Nanobody variants against a DUF6984 family protein

The target is a DUF6984 family protein from Pseudomonadota.

Target sequence: MNKKEISFVSYLISLNPEKKYLINNISEINVEDSPDGGMGSLIFSSDKKDRKLGSDLSSFEFNDLDGVKVIVNLVLDNYGDLYELDIWKTDFSSLISFPDISTNF

Starting nanobody: QLQLVESGGGLVQPGGSLRLSCEASGFTIRDSSVYWYRQAPGKQRELVAFINSFGRTGYADSVKGRFTISRDNAKNTVYLQMNSLRPEDTAIYYCVTWVYEGSHATEYWGKGTPVTVSS

A model of the two together, with the target as the first chain:
């Protein structure tokens, strides 16, 4: 993941404080792009076998730099590990930028 | 062997309906995101609809209200119901998904099913 992706996914994890441990190694997790046409969806790699869909961890909405609404879900597998970052930009255009989530205070 | 097979395309009059099928073999469609693309002659391939792993659906503006994507896990199949078809919907329709193979996700594309909307 790049710096903006790491920052954004870390923010989404933090919305569920009991899952904050998922942030510890986030920069070391390999991801693949989903075949979504550049909307930004990510598939999280894992060495665990028989991974299945688990639960929806977080949802978020923002407007991209072109003003188009973007709907986001962060999803966990059956082990509680990161599974998918699902991104739906509502006009199906390519994502211009993840929001600059500055949660540092 | 892992594959996707589209079916249900054909020739239809404007205003008509078709239901496309995308059947998965060698893996379970339930746990993946599935995307329907189309490509008209001389045009770039475009995303028209998706259903993600937890069941959220999305549609291109050009097909909203006319197309509906759904998943039948018992049949290991994703459907694209296309209503109120127009000549501009003429294209080859492809489904694509991703599957974990070891620690990596690999995308798989169907061969396509042609749809022609013409009087």

Every structure and outcome here is a computed prediction, and nothing has been measured.

We begin by changing threonine 57 to glycine in the nanobody's CDR2, numbering each chain sequentially. The substitution is predicted to be neutral. Threonine only grazes the target's Trp88, as does glycine, so there seems to be little to lose. Nearby, the binder's Phe54 slips off target Asp86 at no evident cost. The starting design remains the parent, the best so far and the one we build on.

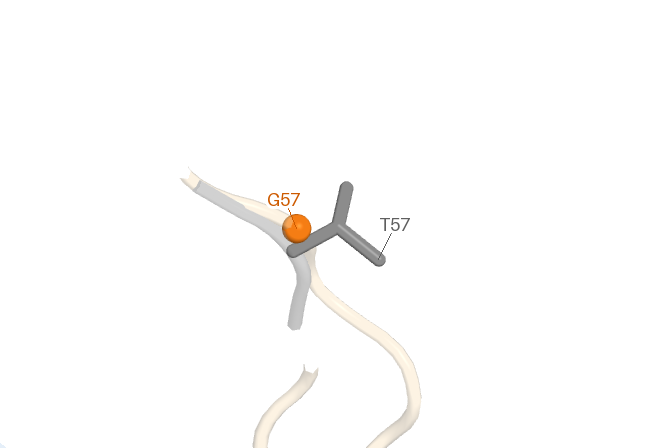
Threonine 57 to glycine, with the old side chain gray and the new one orange; target residues, blue in close-ups, are too distant to appear here. Here and below, any dashes link polar atoms that lie close in one sampled model; the text goes by what most predictions agree on, which may be fewer bonds.

The second design changes tyrosine 35 to lysine in CDR1 and arginine 56 to glycine in CDR2. Together they are predicted to be severely deleterious. In the parent, Tyr35 hydrogen-bonds to the target's Ser34 and lies against Pro35 and Asp36, while Arg56 bonds to target Asn73. The variant cannot be placed reliably on the target, so we have no new contacts to read and cannot divide the blame.

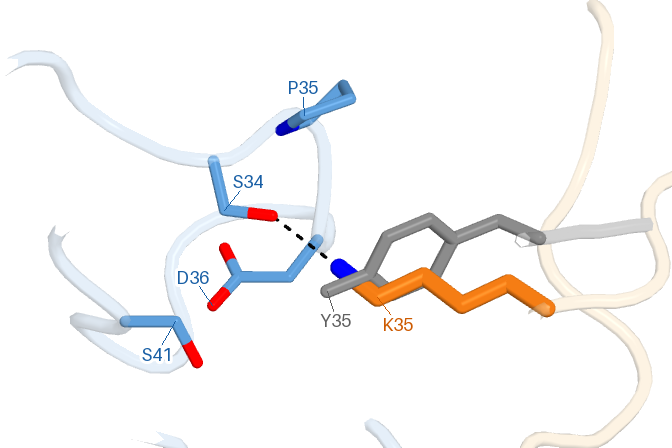
Tyrosine 35 to lysine, with target Ser34, Pro35, Asp36 and Ser41.

In CDR3, we change histidine 104 to serine, which is predicted to be harmless. The histidine's hydrogen bond to target Glu32 goes, and serine only brushes that residue and Ser45. The binder's neighboring Ser103, however, gains a backbone-to-backbone hydrogen bond with target Ser46, which may compensate. We keep the parent.

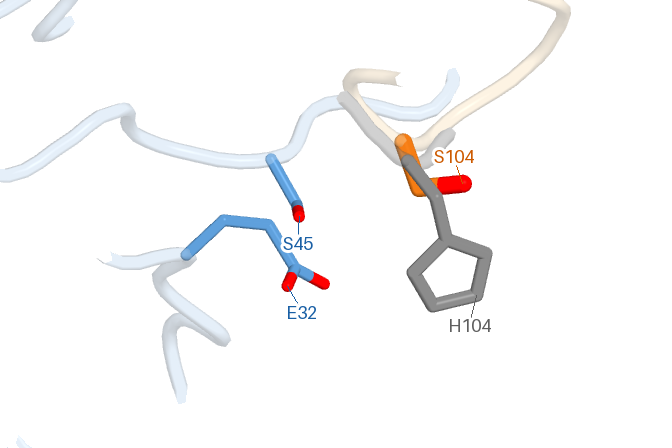
Histidine 104 to serine, beside target Glu32 and Ser45.

Next come phenylalanine 54 to glutamine and tyrosine 59 to methionine, both in CDR2. The modelled interaction stays about as strong. Phe54 rests against the target's Asn73, Val75 and Asp86, whereas glutamine keeps Val75 and turns toward Leu53 and Asp56. Position 59 is at the fringe of the interface with either side chain. Neither aromatic ring appears essential, and the parent stays.

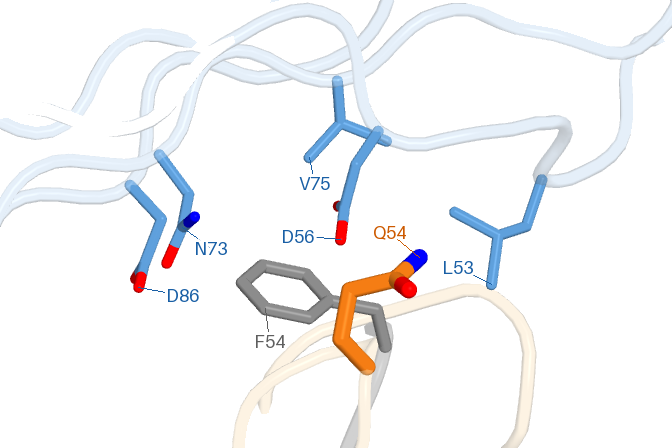
Phenylalanine 54 to glutamine, among target Leu53, Asp56, Asn73, Val75 and Asp86.

Design five changes tyrosine 100 to valine and glycine 102 to histidine in CDR3, a pair predicted to be neutral. Tyr100 lies against the target's Ile43, Arg51 and Tyr83, and hydrogen-bonds to Arg51 and the backbones of Phe44 and Tyr83. Valine retains only faint contact, and His102 hardly reaches the target. The binder's Trp98 gains contact with target Glu84, but the contacts do not really explain why so much can be lost so cheaply. Neither substitution is kept.

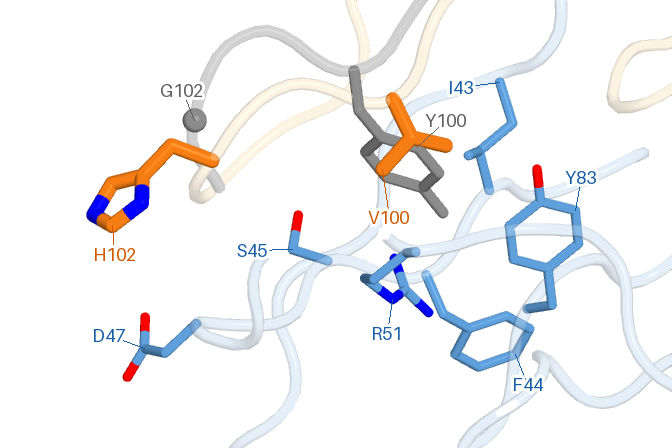
Tyrosine 100 to valine and glycine 102 to histidine, with target Ile43, Phe44, Asp47, Arg51 and Tyr83.

Now we change aspartate 31 to leucine in CDR1 and tyrosine 59 to arginine in CDR2. Predicted binding is essentially unchanged, so the parent stands. Leucine cannot make the aspartate's hydrogen bond to the backbone of target Leu53, but it still leans on target Lys52, and its own backbone still bonds to Tyr83. Arg59, like the tyrosine, only skims the target's Trp88, Thr90 and Phe92.

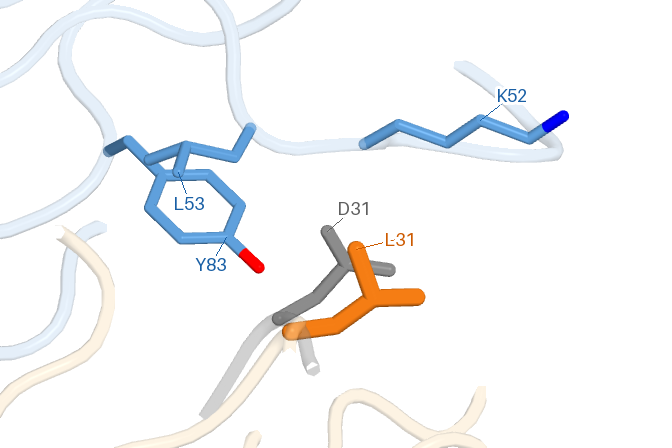
Aspartate 31 to leucine, next to target Lys52, Leu53 and Tyr83.

Changing serine 53 to tyrosine in CDR2 is predicted to destabilize the complex. Tyrosine preserves the serine's hydrogen bond to target Glu84 and adds packing against Leu53, Val75 and Glu84. Yet the binder's Asp31 loses its hold on target Lys52, Leu53 and Tyr83. The likely reading is that the large ring makes room for itself at the expense of CDR1, so more contact at one position can mean a poorer fit overall. Serine stays.

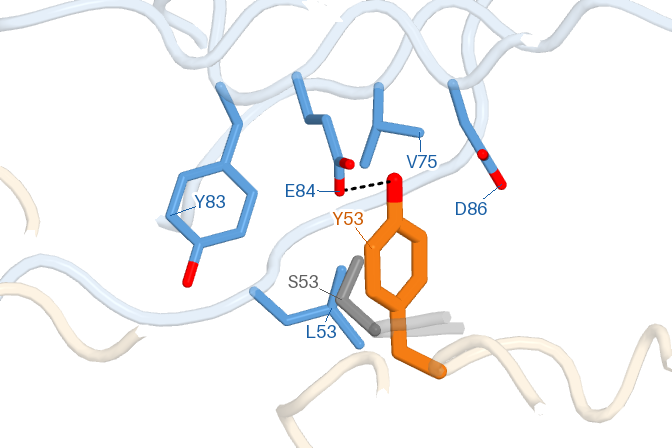
Serine 53 to tyrosine, with target Leu53, Val75, Tyr83, Glu84 and Asp86.

The eighth design takes tryptophan 98 to histidine and glutamate 107 to methionine in CDR3. It is predicted to bind more weakly. Tryptophan spans the target's Ile43 and Tyr83, while the smaller histidine reaches only Ile43. Methionine keeps the glutamate's contact with target Pro35 and adds Ser34. Reduced cover of the hydrophobic patch is a plausible cause, though the substitutions are not separated. We drop both.

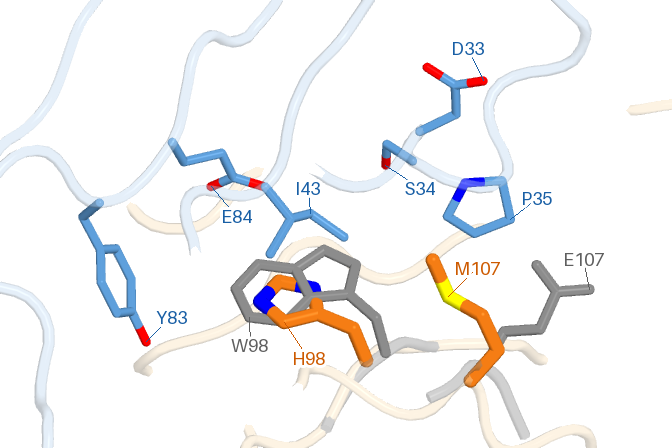
Tryptophan 98 to histidine and glutamate 107 to methionine, with target Ser34, Pro35, Ile43 and Tyr83.

We next combine phenylalanine 54 to leucine in CDR2 with histidine 104 to serine in CDR3. The modelled interaction gets stronger. Leucine holds on to the target's Asn73 and Val75 and exchanges Asp86 for Asp56. Ser104 repeats its earlier trade, losing the bond to target Glu32 as binder Ser103 gains one to Ser46. Since that substitution was neutral alone, the gain probably comes from leucine or from the pairing; a branched aliphatic side chain may fit these strands better than a flat ring. This design becomes the parent.

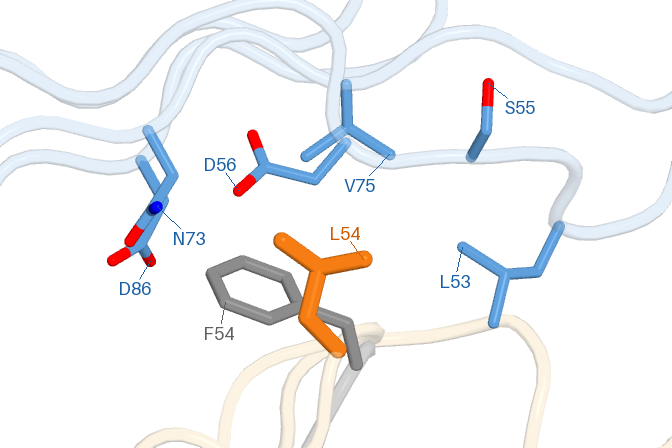
Phenylalanine 54 to leucine, among target Leu53, Asp56, Asn73, Val75 and Asp86.

On this parent, arginine 56 to tryptophan in CDR2 is predicted to be harmful. Arginine touches target Ile71 and hydrogen-bonds to Asn73. Tryptophan lies against both without the bond, and the binder's Leu54 loses its own contact with Asn73. The rigid, bulky ring may be crowding its neighbor, and we do not carry it forward.

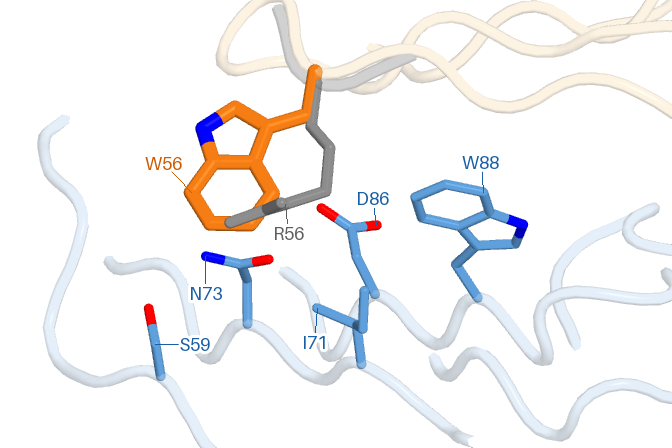
Arginine 56 to tryptophan, near target Ile71, Asn73, Asp86 and Trp88.

Design eleven changes arginine 56 to asparagine and glycine 58 to histidine, both in CDR2. It is predicted to bind more tightly. Asparagine gives up the arginine's contacts and only just reaches target Asn73. Histidine, however, sets a ring against the target's Trp88 and Phe92, which glycine scarcely met, and the binder's Phe50 gains contact with target Met39. Filling the space beside those aromatic residues is an appealing explanation, although neither substitution is tested alone. Both pass into the new parent.

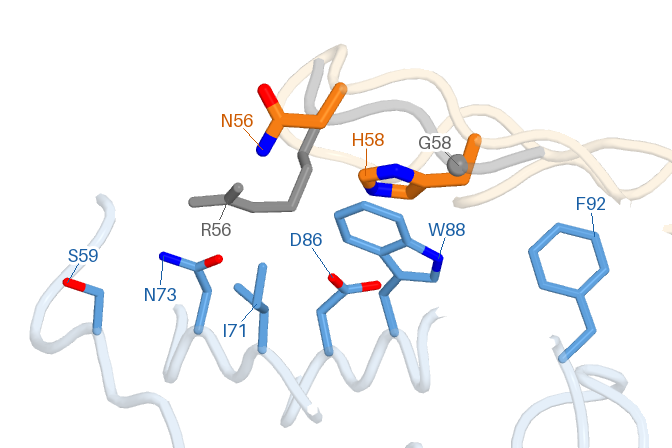
Arginine 56 to asparagine and glycine 58 to histidine, with target Ile71, Asn73, Trp88 and Phe92.

Then we try aspartate 31 to glycine in CDR1 with tyrosine 100 to tryptophan in CDR3. The combination is predicted to be harmless, with no gain. Glycine loses the contacts with target Lys52 and Leu53 but keeps the backbone bond to Tyr83, which needs no side chain. Tryptophan gives up the tyrosine's hydrogen bonds while still covering target Ile43, Phe44 and Tyr83. Again those polar side-chain contacts look dispensable. The parent is unchanged.

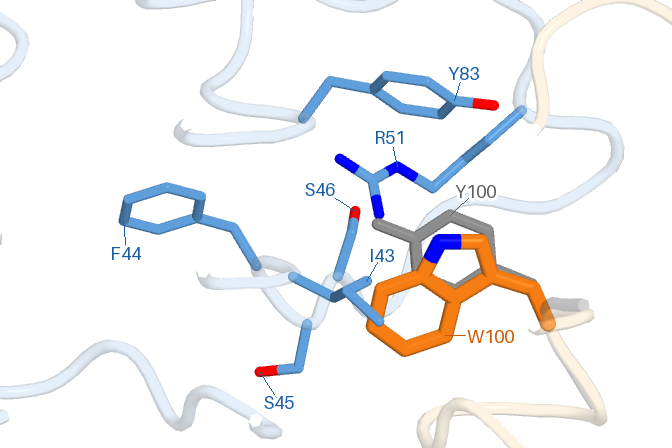
Tyrosine 100 to tryptophan, with target Ile43, Phe44, Ser45, Arg51 and Tyr83.

At the same CDR3 position, tyrosine 100 to phenylalanine is predicted to be beneficial. Removing the hydroxyl removes the hydrogen bonds to target Arg51 and the nearby backbone, leaving the ring on Ile43 and Tyr83. Elsewhere, binder Ser104 now bonds to target Ser45, binder Ala105 meets Glu32, and binder Leu54 reaches Leu53. A buried hydroxyl must shed its water, and its bonds here may not repay that cost. Valine and tryptophan also lack it and brought no gain in their paired designs, so ring size probably matters too. Phe100 joins the parent.

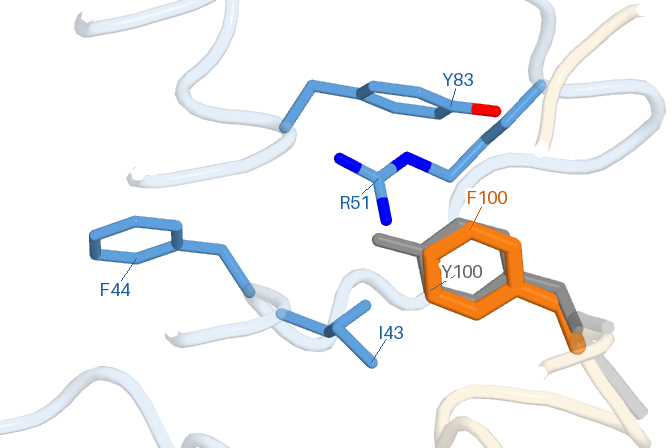
Tyrosine 100 to phenylalanine, with target Ile43, Phe44, Arg51 and Tyr83.

Design fourteen returns histidine 58 to glycine in CDR2 and serine 104 to histidine in CDR3. The modelled interaction gets weaker. Glycine largely lets go of the target's Trp88 and Phe92, and His104 bonds to Glu32 where serine bonded to Ser45. The binder also loses packing against target Met39 and Leu53. The exchange at 104 was neutral in an earlier background, which points tentatively to the missing ring at 58. We keep the parent.

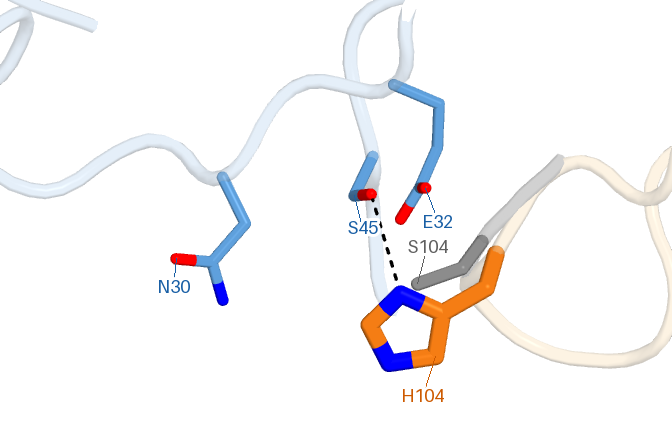
Serine 104 to histidine, beside target Asn30, Glu32 and Ser45.

Now take histidine 58 to valine in CDR2 and tryptophan 98 to methionine in CDR3. This pair is predicted to destabilize the complex greatly and is set aside. In the parent, His58 sits against target Trp88 and Phe92, and Trp98 spreads across Pro35, Ile43, Tyr83 and Glu84. No trustworthy arrangement emerges for the variant, so we can only suppose that removing rings from both patches takes away too much support.

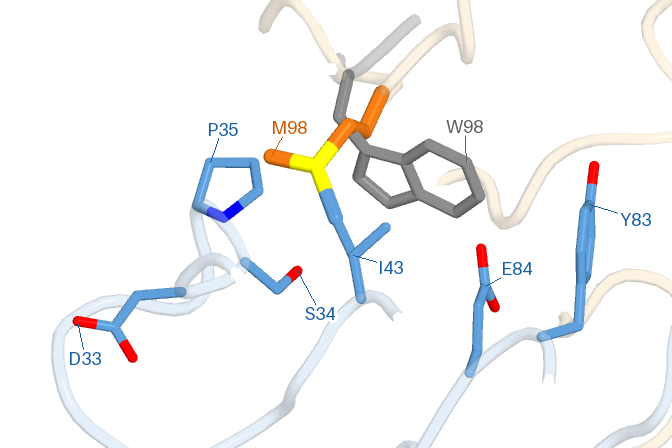
Tryptophan 98 to methionine, with target Pro35, Ile43, Tyr83 and Glu84.

With histidine 58 to tyrosine in CDR2 and phenylalanine 100 to tyrosine in CDR3, the nanobody is predicted to bind far more weakly. Tyr58 still meets the target's Trp88 and Phe92. Tyr100 recovers its hydrogen bonds, but the contacts with target Glu32, Ser45 and Leu53 that arrived with phenylalanine disappear. Undoing that earlier gain probably explains part of the loss. Tyr58 may add to it, though its contacts do not show how. The parent stays.

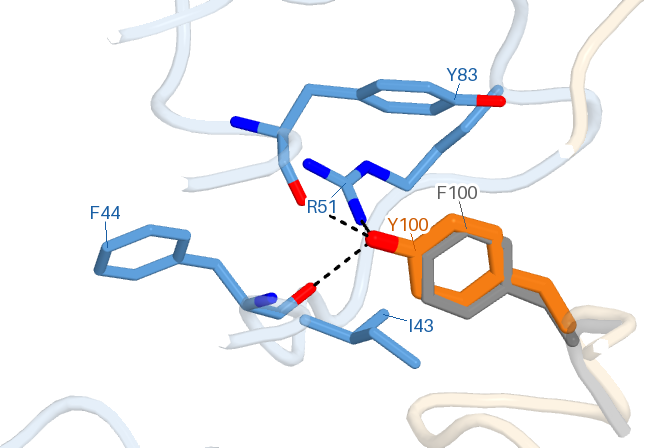
Phenylalanine 100 to tyrosine, with target Ile43, Phe44, Arg51 and Tyr83.

Another design changes histidine 58 to leucine in CDR2 and serine 103 to leucine in CDR3. These are predicted to be very harmful together. Leu58 contacts target Trp88 and Phe92 and adds Thr90. Leu103 keeps a backbone bond to target Ser45 and touches Asp47, but loses the backbone pairing with Ser46. The binder's Ser104 also loses its bond to Ser45, and its Phe50 leaves target Met39. Extra hydrophobic contact apparently cannot make up for these disturbances, whichever substitution causes them, and neither is kept.

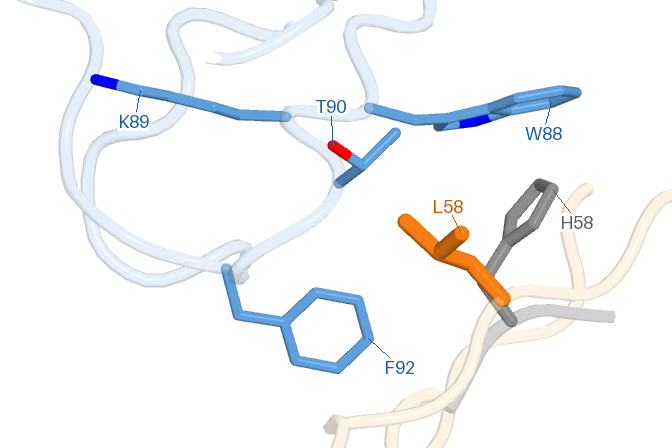
Histidine 58 to leucine, beside target Trp88, Lys89, Thr90 and Phe92.

We also pair histidine 58 to tryptophan in CDR2 with phenylalanine 100 to serine in CDR3. The change is predicted to be strongly deleterious, and the parent stands. The variant's position on the target is too uncertain to yield contacts. Tryptophan may be too large beside target Trp88 and Phe92, and serine offers little to Ile43 and Tyr83. Still, a small valine at 100 was tolerated earlier, so we should not assume the lost ring explains everything.

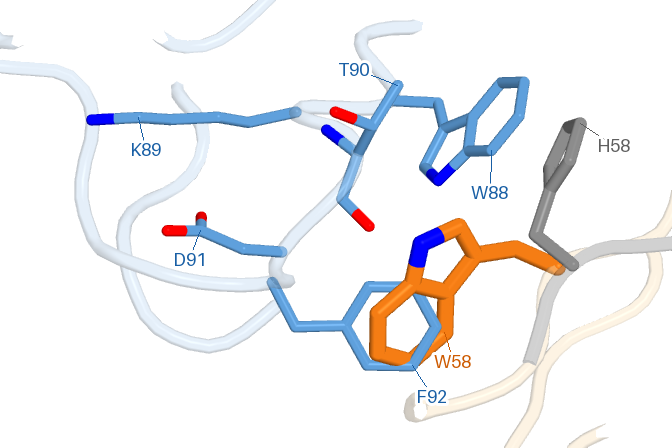
Histidine 58 to tryptophan, laid onto the parent's pose, with target Trp88, Thr90, Asp91 and Phe92.

Within CDR2, we change leucine 54 to phenylalanine and histidine 58 to glycine. The modelled interaction gets much weaker. Phenylalanine lies against the target's Leu53, Ser55 and Asp56 but leaves Asn73 and Val75, while glycine uncovers Trp88 and Phe92. Binder Phe50 loses target Met39, and binder Ser104 loses its bond to Ser45. This fits the idea that Leu54 and His58 both contribute, and we retain them.

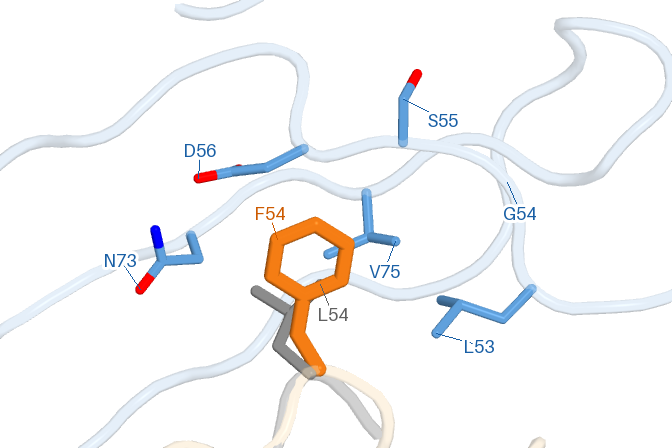
Leucine 54 to phenylalanine, among target Leu53, Ser55, Asp56, Asn73 and Val75.

The best design overall is therefore the thirteenth, which has a confidently modelled interface and is predicted to bind far more tightly than the start. It carries phenylalanine 54 to leucine, arginine 56 to asparagine, glycine 58 to histidine, tyrosine 100 to phenylalanine and histidine 104 to serine.

Its sequence: QLQLVESGGGLVQPGGSLRLSCEASGFTIRDSSVYWYRQAPGKQRELVAFINSLGNTHYADSVKGRFTISRDNAKNTVYLQMNSLRPEDTAIYYCVTWVFEGSSATEYWGKGTPVTVSS

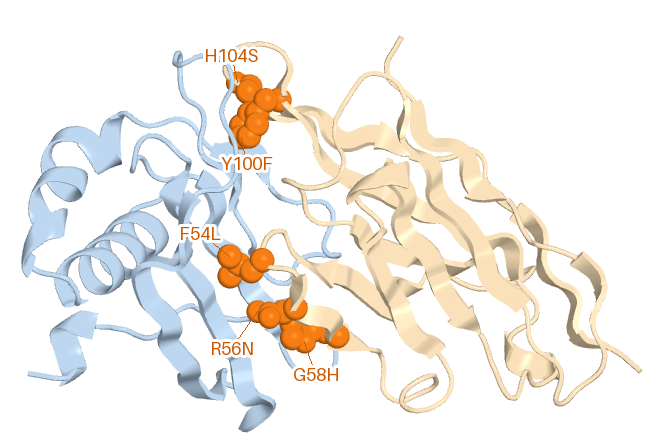
The whole final complex, with the target pale blue, the binder pale orange and the side chains that differ from the start as orange spheres.

So what does this target want? The predictions favor well-sized side chains over its hydrophobic patches. The target's Ile43 and Tyr83 are best covered by tryptophan at binder position 98 and phenylalanine at 100. Its Trp88 and Phe92 take the binder's Phe50 and His58, with framework Leu47 and Ala60 also against Phe92. Every design that replaces His58 fares worse, although each carries a second substitution. Over target Val75, leucine is the favored residue at 54.

Around these patches, the favored model keeps polar side chains that can hydrogen-bond. Binder Ser33 and Ser53 bond to target Glu84, binder Asn52 to Asp86, and binder Ser103 and Ser104 to the loop containing Ser45 and Ser46. The binder's Tyr35 and Tyr37 hold the target loop around Pro35. Most of these are never varied alone, so their individual worth is uncertain. Binder positions 31, 57 and 59 tolerate the substitutions tried.

The predictions argue against bulky aromatics at 53 and 56 and, on the evidence of paired substitutions, against shrinking Trp98 or replacing Tyr35 or His58. They also caution against judging a side chain by its hydrogen bonds alone: at position 100, they prefer the plain ring to the one that bonds to the target.